Side-chain swaps in a minibinder against homogentisate 1,2-dioxygenase

The target is homogentisate 1,2-dioxygenase from Sphingomonadaceae, possibly a single domain of it.

Target sequence: MVTGRGIGVLSGGWALAALLASGAAGAQEMANVVPDPIACPSTPVALPPELSAWNSRTTLVAAGDAHGLTAARLEVGKAVDGGLRATPEVHFALRPEKPGGSVSFGGIFAFTITEPGKYRVALGSAAWIDVVKGGAAVSSIAHGHGPDCSGIRKMVDFTLEPGDYQLQISANPESRLPLLIARLP

Starting binder: MVKEYENYILYEFMLKKDGKLYDLYIAKNKKTGKKEVQFASDNPKDYSYEYVEDETVEEIVERYKKKIE

The predicted pose of the binder on its target:
């Protein structure tokens, strides 16, 4: 008798892969769903020249409001370990689209641009950022992840004219955040 | 990665689909088990933040794996 083979074979490899890990929960909840981490060398990886300051960081505590900005100034080309504040303590000039929640951190830094050009904000997490001038957000021109094993998790690029700006950080999962604003060549 | 703080446990995952990387952070309250879940990539349109009570960490990770398919 004739074989009744349907033509509509529908199988997505991704859907099958998504069903792989179903294990026990608890403190060991990661064992069945977390891929093996990428092995990274113990020494810092080489970075492009414009990011060379990334691993030479000093501490800078973010402001919680505009009054604190004079003490929270970033310098273009110098990296910091940003000390952030619990989200409820932060009063942004421009409310971020992604403000975070009760176990998240944020803060505000001031910086000055003296040369027009392209600038990169590099950060050690996927925190939400806004570059603000005159109470309005500056649109970014590019975004990407950082080089493997560098500790840079997110990079956002902007075309900036000379002036005074704020960098707003929101929705960071931890109270510390490495940051660098660098001029691109 | 798992980091323990005084009042919560932070679970950090990196998910990958077609060469694109996503960060998933789950902060689990140690007393209540309630979770704050942050999902992000370098693309701002991928960002979300939610409060979750009734899913385990493993169930949340599986849900986000499906979201990026």
């Amino acid at each position: 008798m004739v074989t009744g083979r349907g033509i509509g074979v529908l199988s997505g490899g991704w859907a099958l892969a998504a069903l792989l890990a179903s294990g026990a929960a608890g403190a060991q909840e990661m064992a069945n769903v977390v891929p093996d981490p990428i092995a990274c060398p113990s020494t810092p990886v080489a970075l492009p020249p414009e990011l060379s300051a990334w691993n030479s960081r000093t501490t800078l505590v973010a402001a919680g409001d505009a009054h604190g900005l004079t003490a929270a100034r970033l310098e273009v080309g110098k990296a910091v370990d940003g000390g952030l504040r619990a989200t409820p303590e932060v009063h942004f000039a421009l409310r971020p689209e992604k403000p975070g929640g009760s176990v998240s951190f944020g803060g505000i830094f001031a910086f000055t641009i003296t040369e027009p050009g392209k600038y990169r904000v590099a950060l050690g997490s996927a925190a939400w950022i806004d570059v603000v001038k005159g109470g309005a957000a500056v649109s970014s021109i590019a975004h990407g992840h950082g080089p493997d094993c560098s500790g840079i998790r997110k990079m956002v690029d902007f075309t900036l004219e000379p002036g005074d700006y704020q960098l707003q950080i929101s929705a960071n999962p931890e109270s510390r955040l490495p940051l660098l604003i660098a001029r691109l060549p | 990665m798992v980091k323990e703080y005084e009042n919560y446990i932070l679970y950090e995952f990196m998910l990958k689909k077609d060469g694109k990387l996503y960060d998933l952070y789950i902060a689990k309250n140690k007393k209540t088990g309630k979770k704050e879940v942050q999902f992000a990539s370098d693309n701002p349109k991928d960002y979300s933040y939610e409060y979750v009570e009734d899913e385990t960490v493993e169930e949340i990770v599986e849900r986000y794996k499906k979201k990026i398919e």

All structures and binding changes described here are computed predictions rather than measurements.

1. The first swap is Y51V, in the binder's fifth strand, where Tyr51 grazes the target's Gly101 and Ser102. Calculations indicate that it is roughly neutral toward complex formation, and the starting design remains the parent. Val51 makes no lasting contact, but the binder shifts: its Glu36 now rests against target Gly101, and its Asp42 gains a hydrogen bond to target His143. The tyrosine's light touch probably contributes little here.

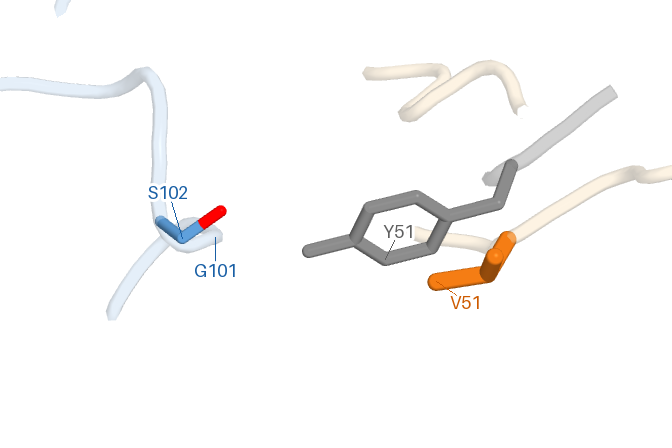
Y51V beside target Gly101 and Ser102, with the old side chain gray, the new one orange and target residues blue, as in all the close-ups. Each close-up shows one of several predicted models, with close polar atoms joined by dashes; the text goes by what most predictions agree on, which may be fewer bonds.

2. Q38E alters the fourth strand, where Gln38 lies against target Ala171 and hydrogen-bonds to its backbone. The swap appears to impair predicted binding and is discarded. The mutant cannot be placed on the target with confidence. Glutamate has glutamine's shape but carries a charge and cannot donate a hydrogen bond, so it may be a poor partner for this stretch of backbone.

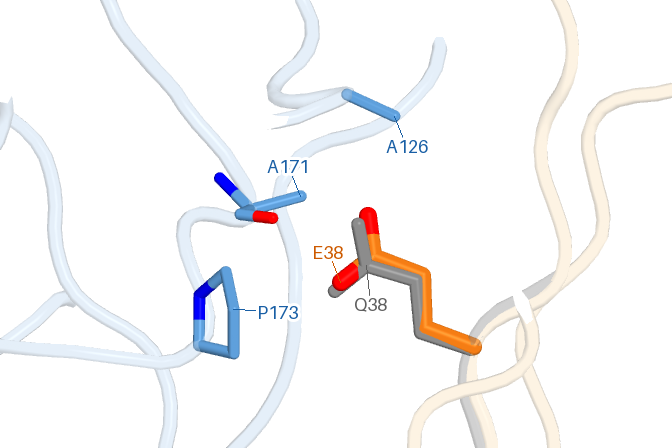
Q38E laid onto the earlier design's pose, with target Ala126, Ala171 and Pro173.

3. V61L lengthens a side chain in the binder's helix, where Val61 has no stable contact with the target. The mutant is predicted to gain affinity and becomes the parent. In a shifted pose, Leu61 packs against target Val33. Its extra reach plausibly lets two nonpolar surfaces meet.

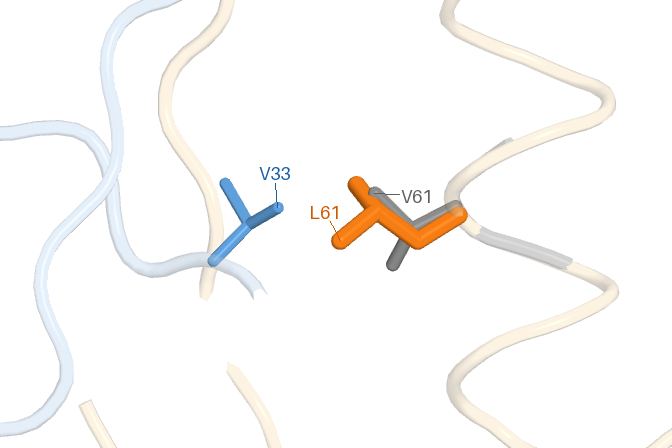
V61L and target Val33, with the old binder laid onto the new pose.

4. D23E changes the third strand, where Asp23 sits against target Ala126 and forms a salt bridge with Arg153. If the binder takes on this swap, its predicted engagement is impaired, so Asp23 stays. No reliable pose emerges. Since the charge is unchanged, the likely difficulty is length: an added methylene may carry the carboxylate past its best position.

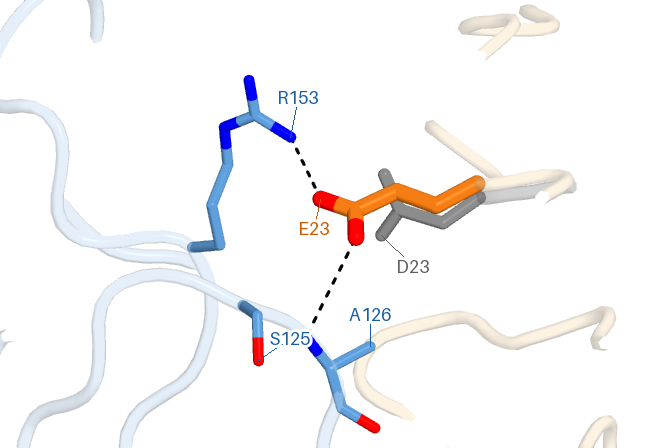
D23E near target Ser125, Ala126 and Arg153.

5. K16V replaces a second-strand lysine that makes no sustained contact with the target. In modelled binding, the mutant underperforms the parent and is set aside. Val16 makes no such contact either, but the binder moves and its Tyr8 loses a hydrogen bond to the backbone of target Pro173. The effect seems indirect, and local contacts do not explain it.

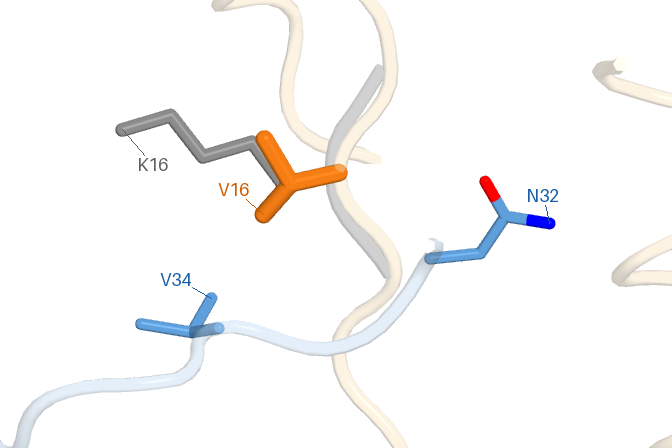
K16V near target Asn32 and Val34, with the old binder laid onto the new pose.

6. M1F puts an aromatic ring at the binder's first position, where Met1 only brushes target Leu10. Against the target, this mutant is predicted to perform worse than the parent, and it is dropped. Its placement is uncertain. A rigid ring may be harder to accommodate than flexible methionine, though so faint an original contact gives little to go on.

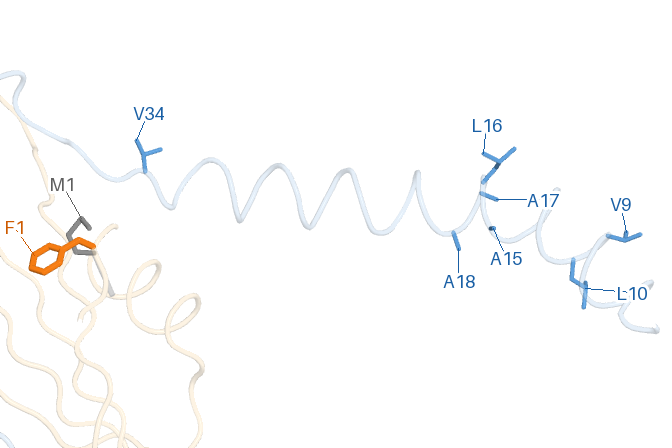
M1F with target Val9, Leu10, Ala15 to Ala18 and Val34.

7. Y47L changes a binder loop residue, Tyr47, that leans on target Lys98. Calculations indicate that the swap strongly disfavors complex formation, so the tyrosine is kept. The model finds no convincing arrangement for the mutant. A flat ring offers a broad surface to lysine's hydrocarbon chain and can attract its positive charge, and the shorter leucine presumably cannot stand in for it.

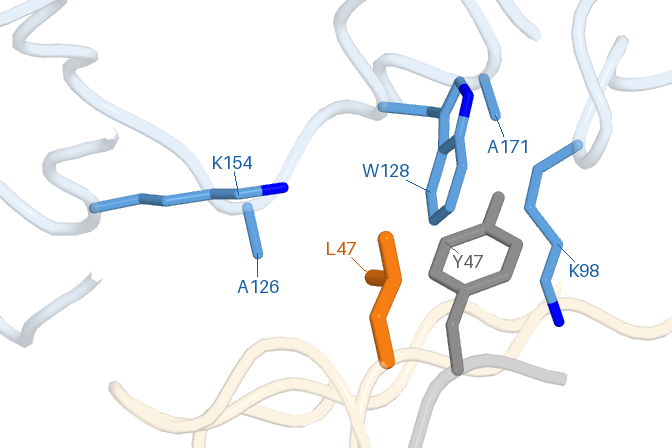
Y47L among target Lys98, Ala126, Trp128, Lys154 and Ala171.

8. M1V returns to Met1 and its glancing contact with target Leu10. The swap appears to have little effect on predicted binding, and the parent is unchanged. Val1 has no persistent partner, so methionine itself seems dispensable, and phenylalanine's bulk may have been the trouble in M1F. The pose also shifts enough to part binder Leu61 from target Val33, a caution against crediting that contact alone for the V61L result.

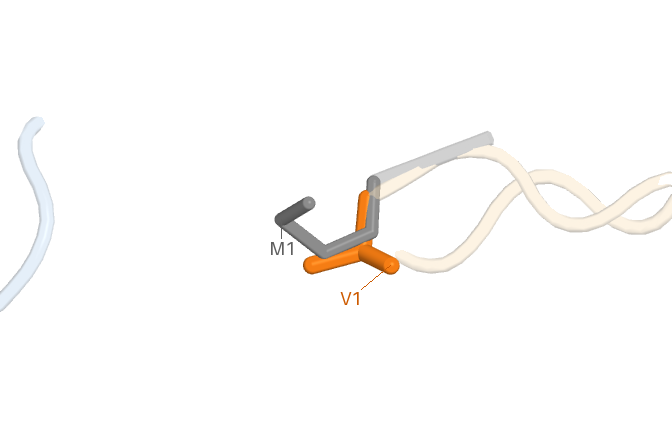
M1V with the old binder laid onto the new pose and no target residue close enough to draw.

9. L15Y introduces a larger, more polar side chain in the second strand, where Leu15 has no regular contact with the target. The mutant is expected to gain considerable affinity and becomes the parent. Tyr15 has no regular contact either, but the binder settles differently. Its Lys16 forms a salt bridge with target Asp148, its Tyr25 meets target Ala126, and its Asp42 hydrogen-bonds to target His145, while its Pro44 leaves target Trp128. The benefit probably comes from this repositioning, although the contacts do not show how tyrosine causes it.

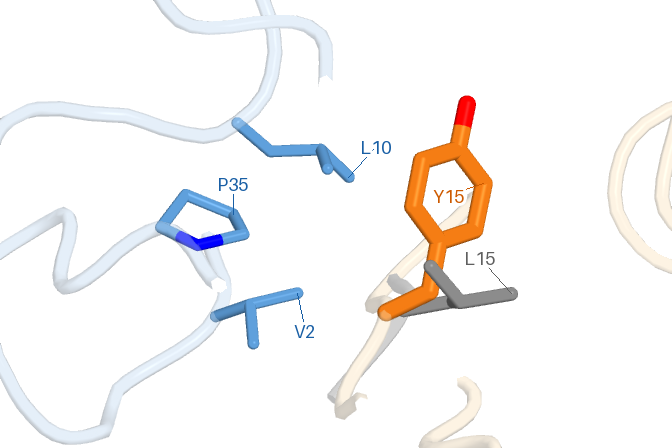
L15Y with target Val2, Leu10 and Pro35.

10. E36S shortens a fourth-strand residue. Glu36 hydrogen-bonds to the backbone of target Gly101, Ser102 and Val103 and to the Ser102 side chain, and also packs against Gly101 and Val103. With this swap, predicted engagement is severely impaired, so Glu36 is retained. Ser36 keeps only the packing on Val103. As the binder shifts, it gains some contacts elsewhere, but its Tyr5, Tyr8 and Tyr25 lose interactions with target Glu174, Pro173 and Ala126, respectively. A carboxylate is well suited to gathering a loop's backbone NH groups, and serine is probably too short to substitute.

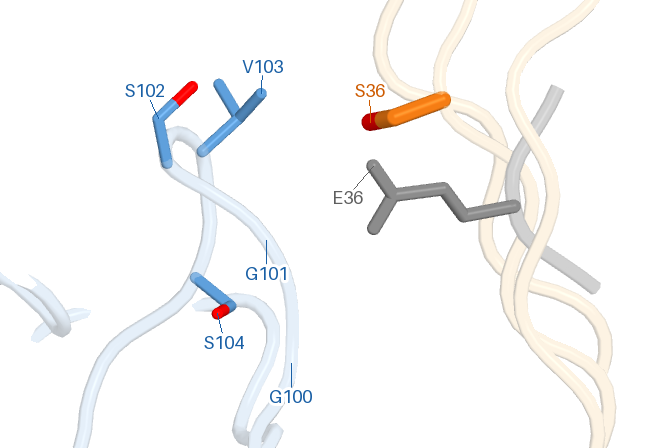
E36S beside the target segment from Gly100 to Ser104.

11. Y49V acts on the fifth strand, where Tyr49 lies against target Gly100 and Ala171. The mutant's computed binding falls far below the parent's, and it is not kept. Val49 holds neither contact. The binder's Asp42 gains a backbone hydrogen bond to target His143, but its Tyr5 loses packing on target Glu174, and its Tyr8 loses its hold on target Phe105 and Pro173. Glycine and alanine leave room for a large ring, which likely steadies the whole binder.

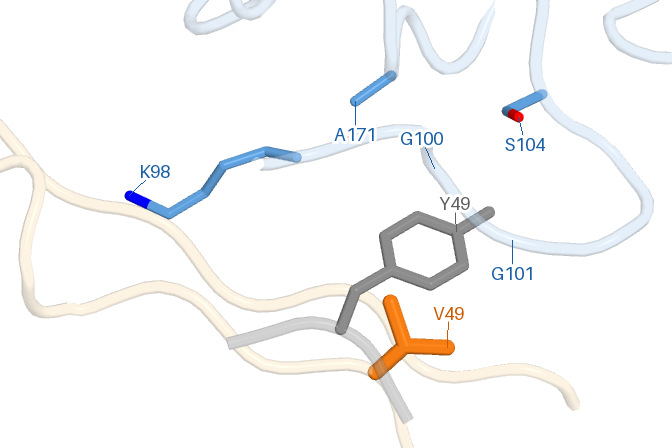
Y49V among target Lys98, Gly100, Gly101, Ser104 and Ala171.

12. M14H changes the second strand, where Met14 rests on target Arg153. This mutant is predicted to perform better than the parent and takes its place. His14 preserves the packing and adds a hydrogen bond to Arg153, plausibly because an unprotonated ring nitrogen is a good acceptor. The accompanying shift may also help: binder Asp23 bonds to target His145, and binder Gln38 and Tyr51 pack on target Ala126 and Gly100, respectively. Binder Tyr25 gives up a hydrogen bond to the Ala126 backbone.

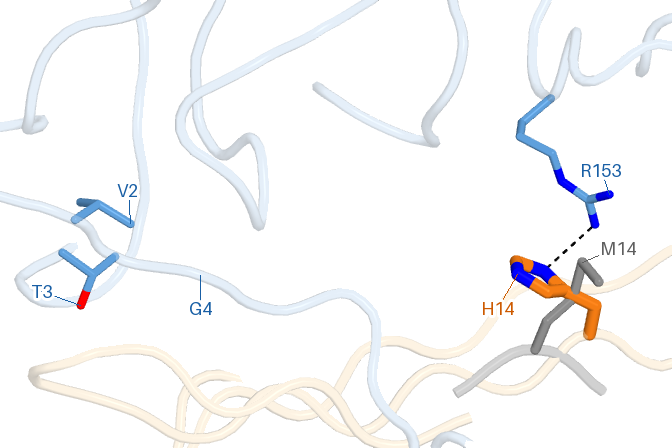
M14H with target Val2, Thr3, Gly4 and Arg153.

13. Y15F removes the hydroxyl from binder Tyr15, which in the current parent packs against target Val34 and Pro35. Calculations indicate that this greatly disfavors complex formation, so Tyr15 stays. Phe15 leaves those partners and merely skims target Arg153. The shifted binder picks up contacts at target Arg153 and His143, while its Tyr5 parts from target Glu174 and its Tyr8 from target Phe105. Since both leucine and phenylalanine fare much worse than tyrosine, the hydroxyl seems to matter, though no hydrogen bond to the target accounts for it.

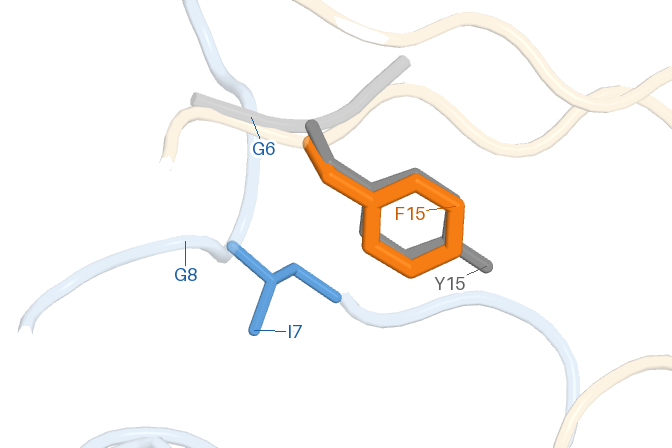
Y15F near target Gly6, Ile7 and Gly8, with the old binder laid onto the new pose.

14. E6R reverses a charge in a binder loop, where Glu6 has no consistent target contact. The swap appears to impair predicted binding sharply and is rejected. Arg6 also lacks a partner, yet the binder adopts a different pose altogether. Altered electrostatics or loop shape could be responsible, but the contacts offer no explanation.

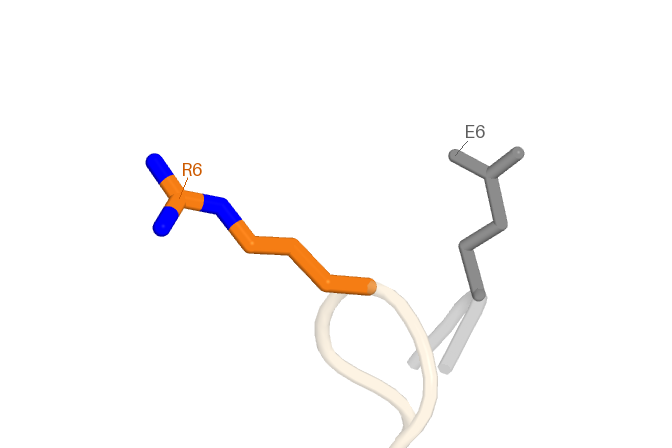
E6R with the old binder laid onto the new pose and no target residue near enough to show.

15. K65L places a nonpolar side chain in the helix, where Lys65 lightly touches target Val33. The mutant is predicted to keep about the parent's affinity and is not carried forward. With a shift in pose, Leu65 packs on target Trp14. The pairing is chemically reasonable, but a new hydrophobic contact need not bring a net gain.

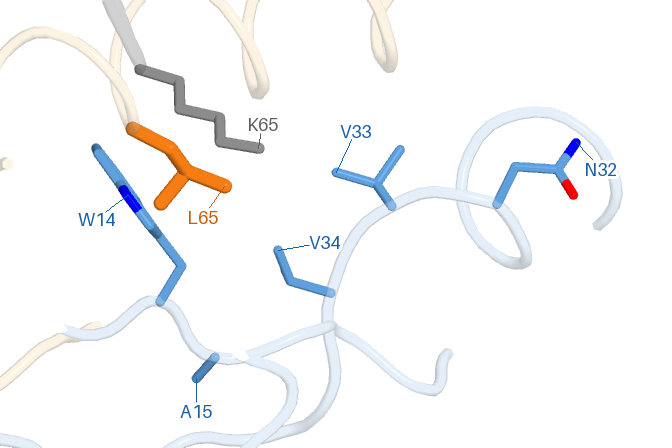
K65L with target Trp14, Ala15, Asn32, Val33 and Val34.

The best design carries V61L, L15Y and M14H. Its predicted binding is far better than the starting design's, and its interface is modelled with confidence.

Final binder: MVKEYENYILYEFHYKKDGKLYDLYIAKNKKTGKKEVQFASDNPKDYSYEYVEDETVEEILERYKKKIE

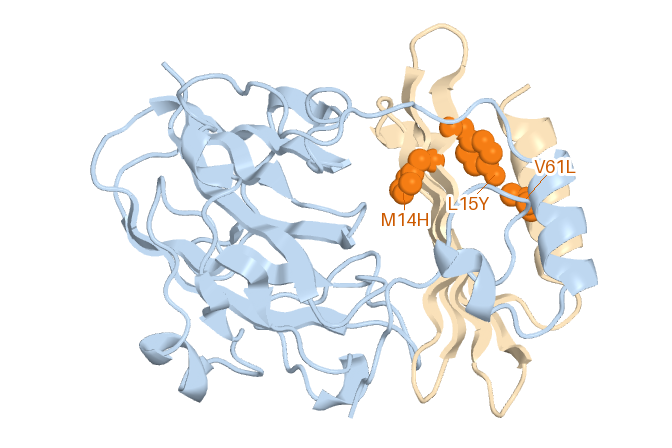
The final complex, with the target pale blue, the binder pale orange and side chains that differ from the start as orange spheres.

For this target, the predictions favor polar side chains of the right reach: Glu36 at the target's Gly101 to Val103 loop, uncharged Gln38 at the backbone of target Ala126 and Ala171, and short Asp23 with His14 at target Arg153. They also favor tyrosines at binder position 47, against target Lys98 and Trp128; at 49, against target Gly100 and Ala171; and at 15, beside target Val34 and Pro35. Leucine is preferred to valine at 61, near target Val33. The binder's Lys3, Tyr5, Tyr8 and Leu10 contact target Pro173 or Glu174, although no swap tests them directly.

The predictions argue against shrinking Glu36, Tyr47 or Tyr49, lengthening Asp23, charging Gln38, removing the hydroxyl of Tyr15 or putting phenylalanine at position 1. Lys16, which ends up paired with target Asp148, and Glu6 are also best kept, since both prove sensitive even when they have no steady partner. Valine at 1 or 51 and leucine at 65 are tolerated in the parents tested, but bring no clear predicted benefit.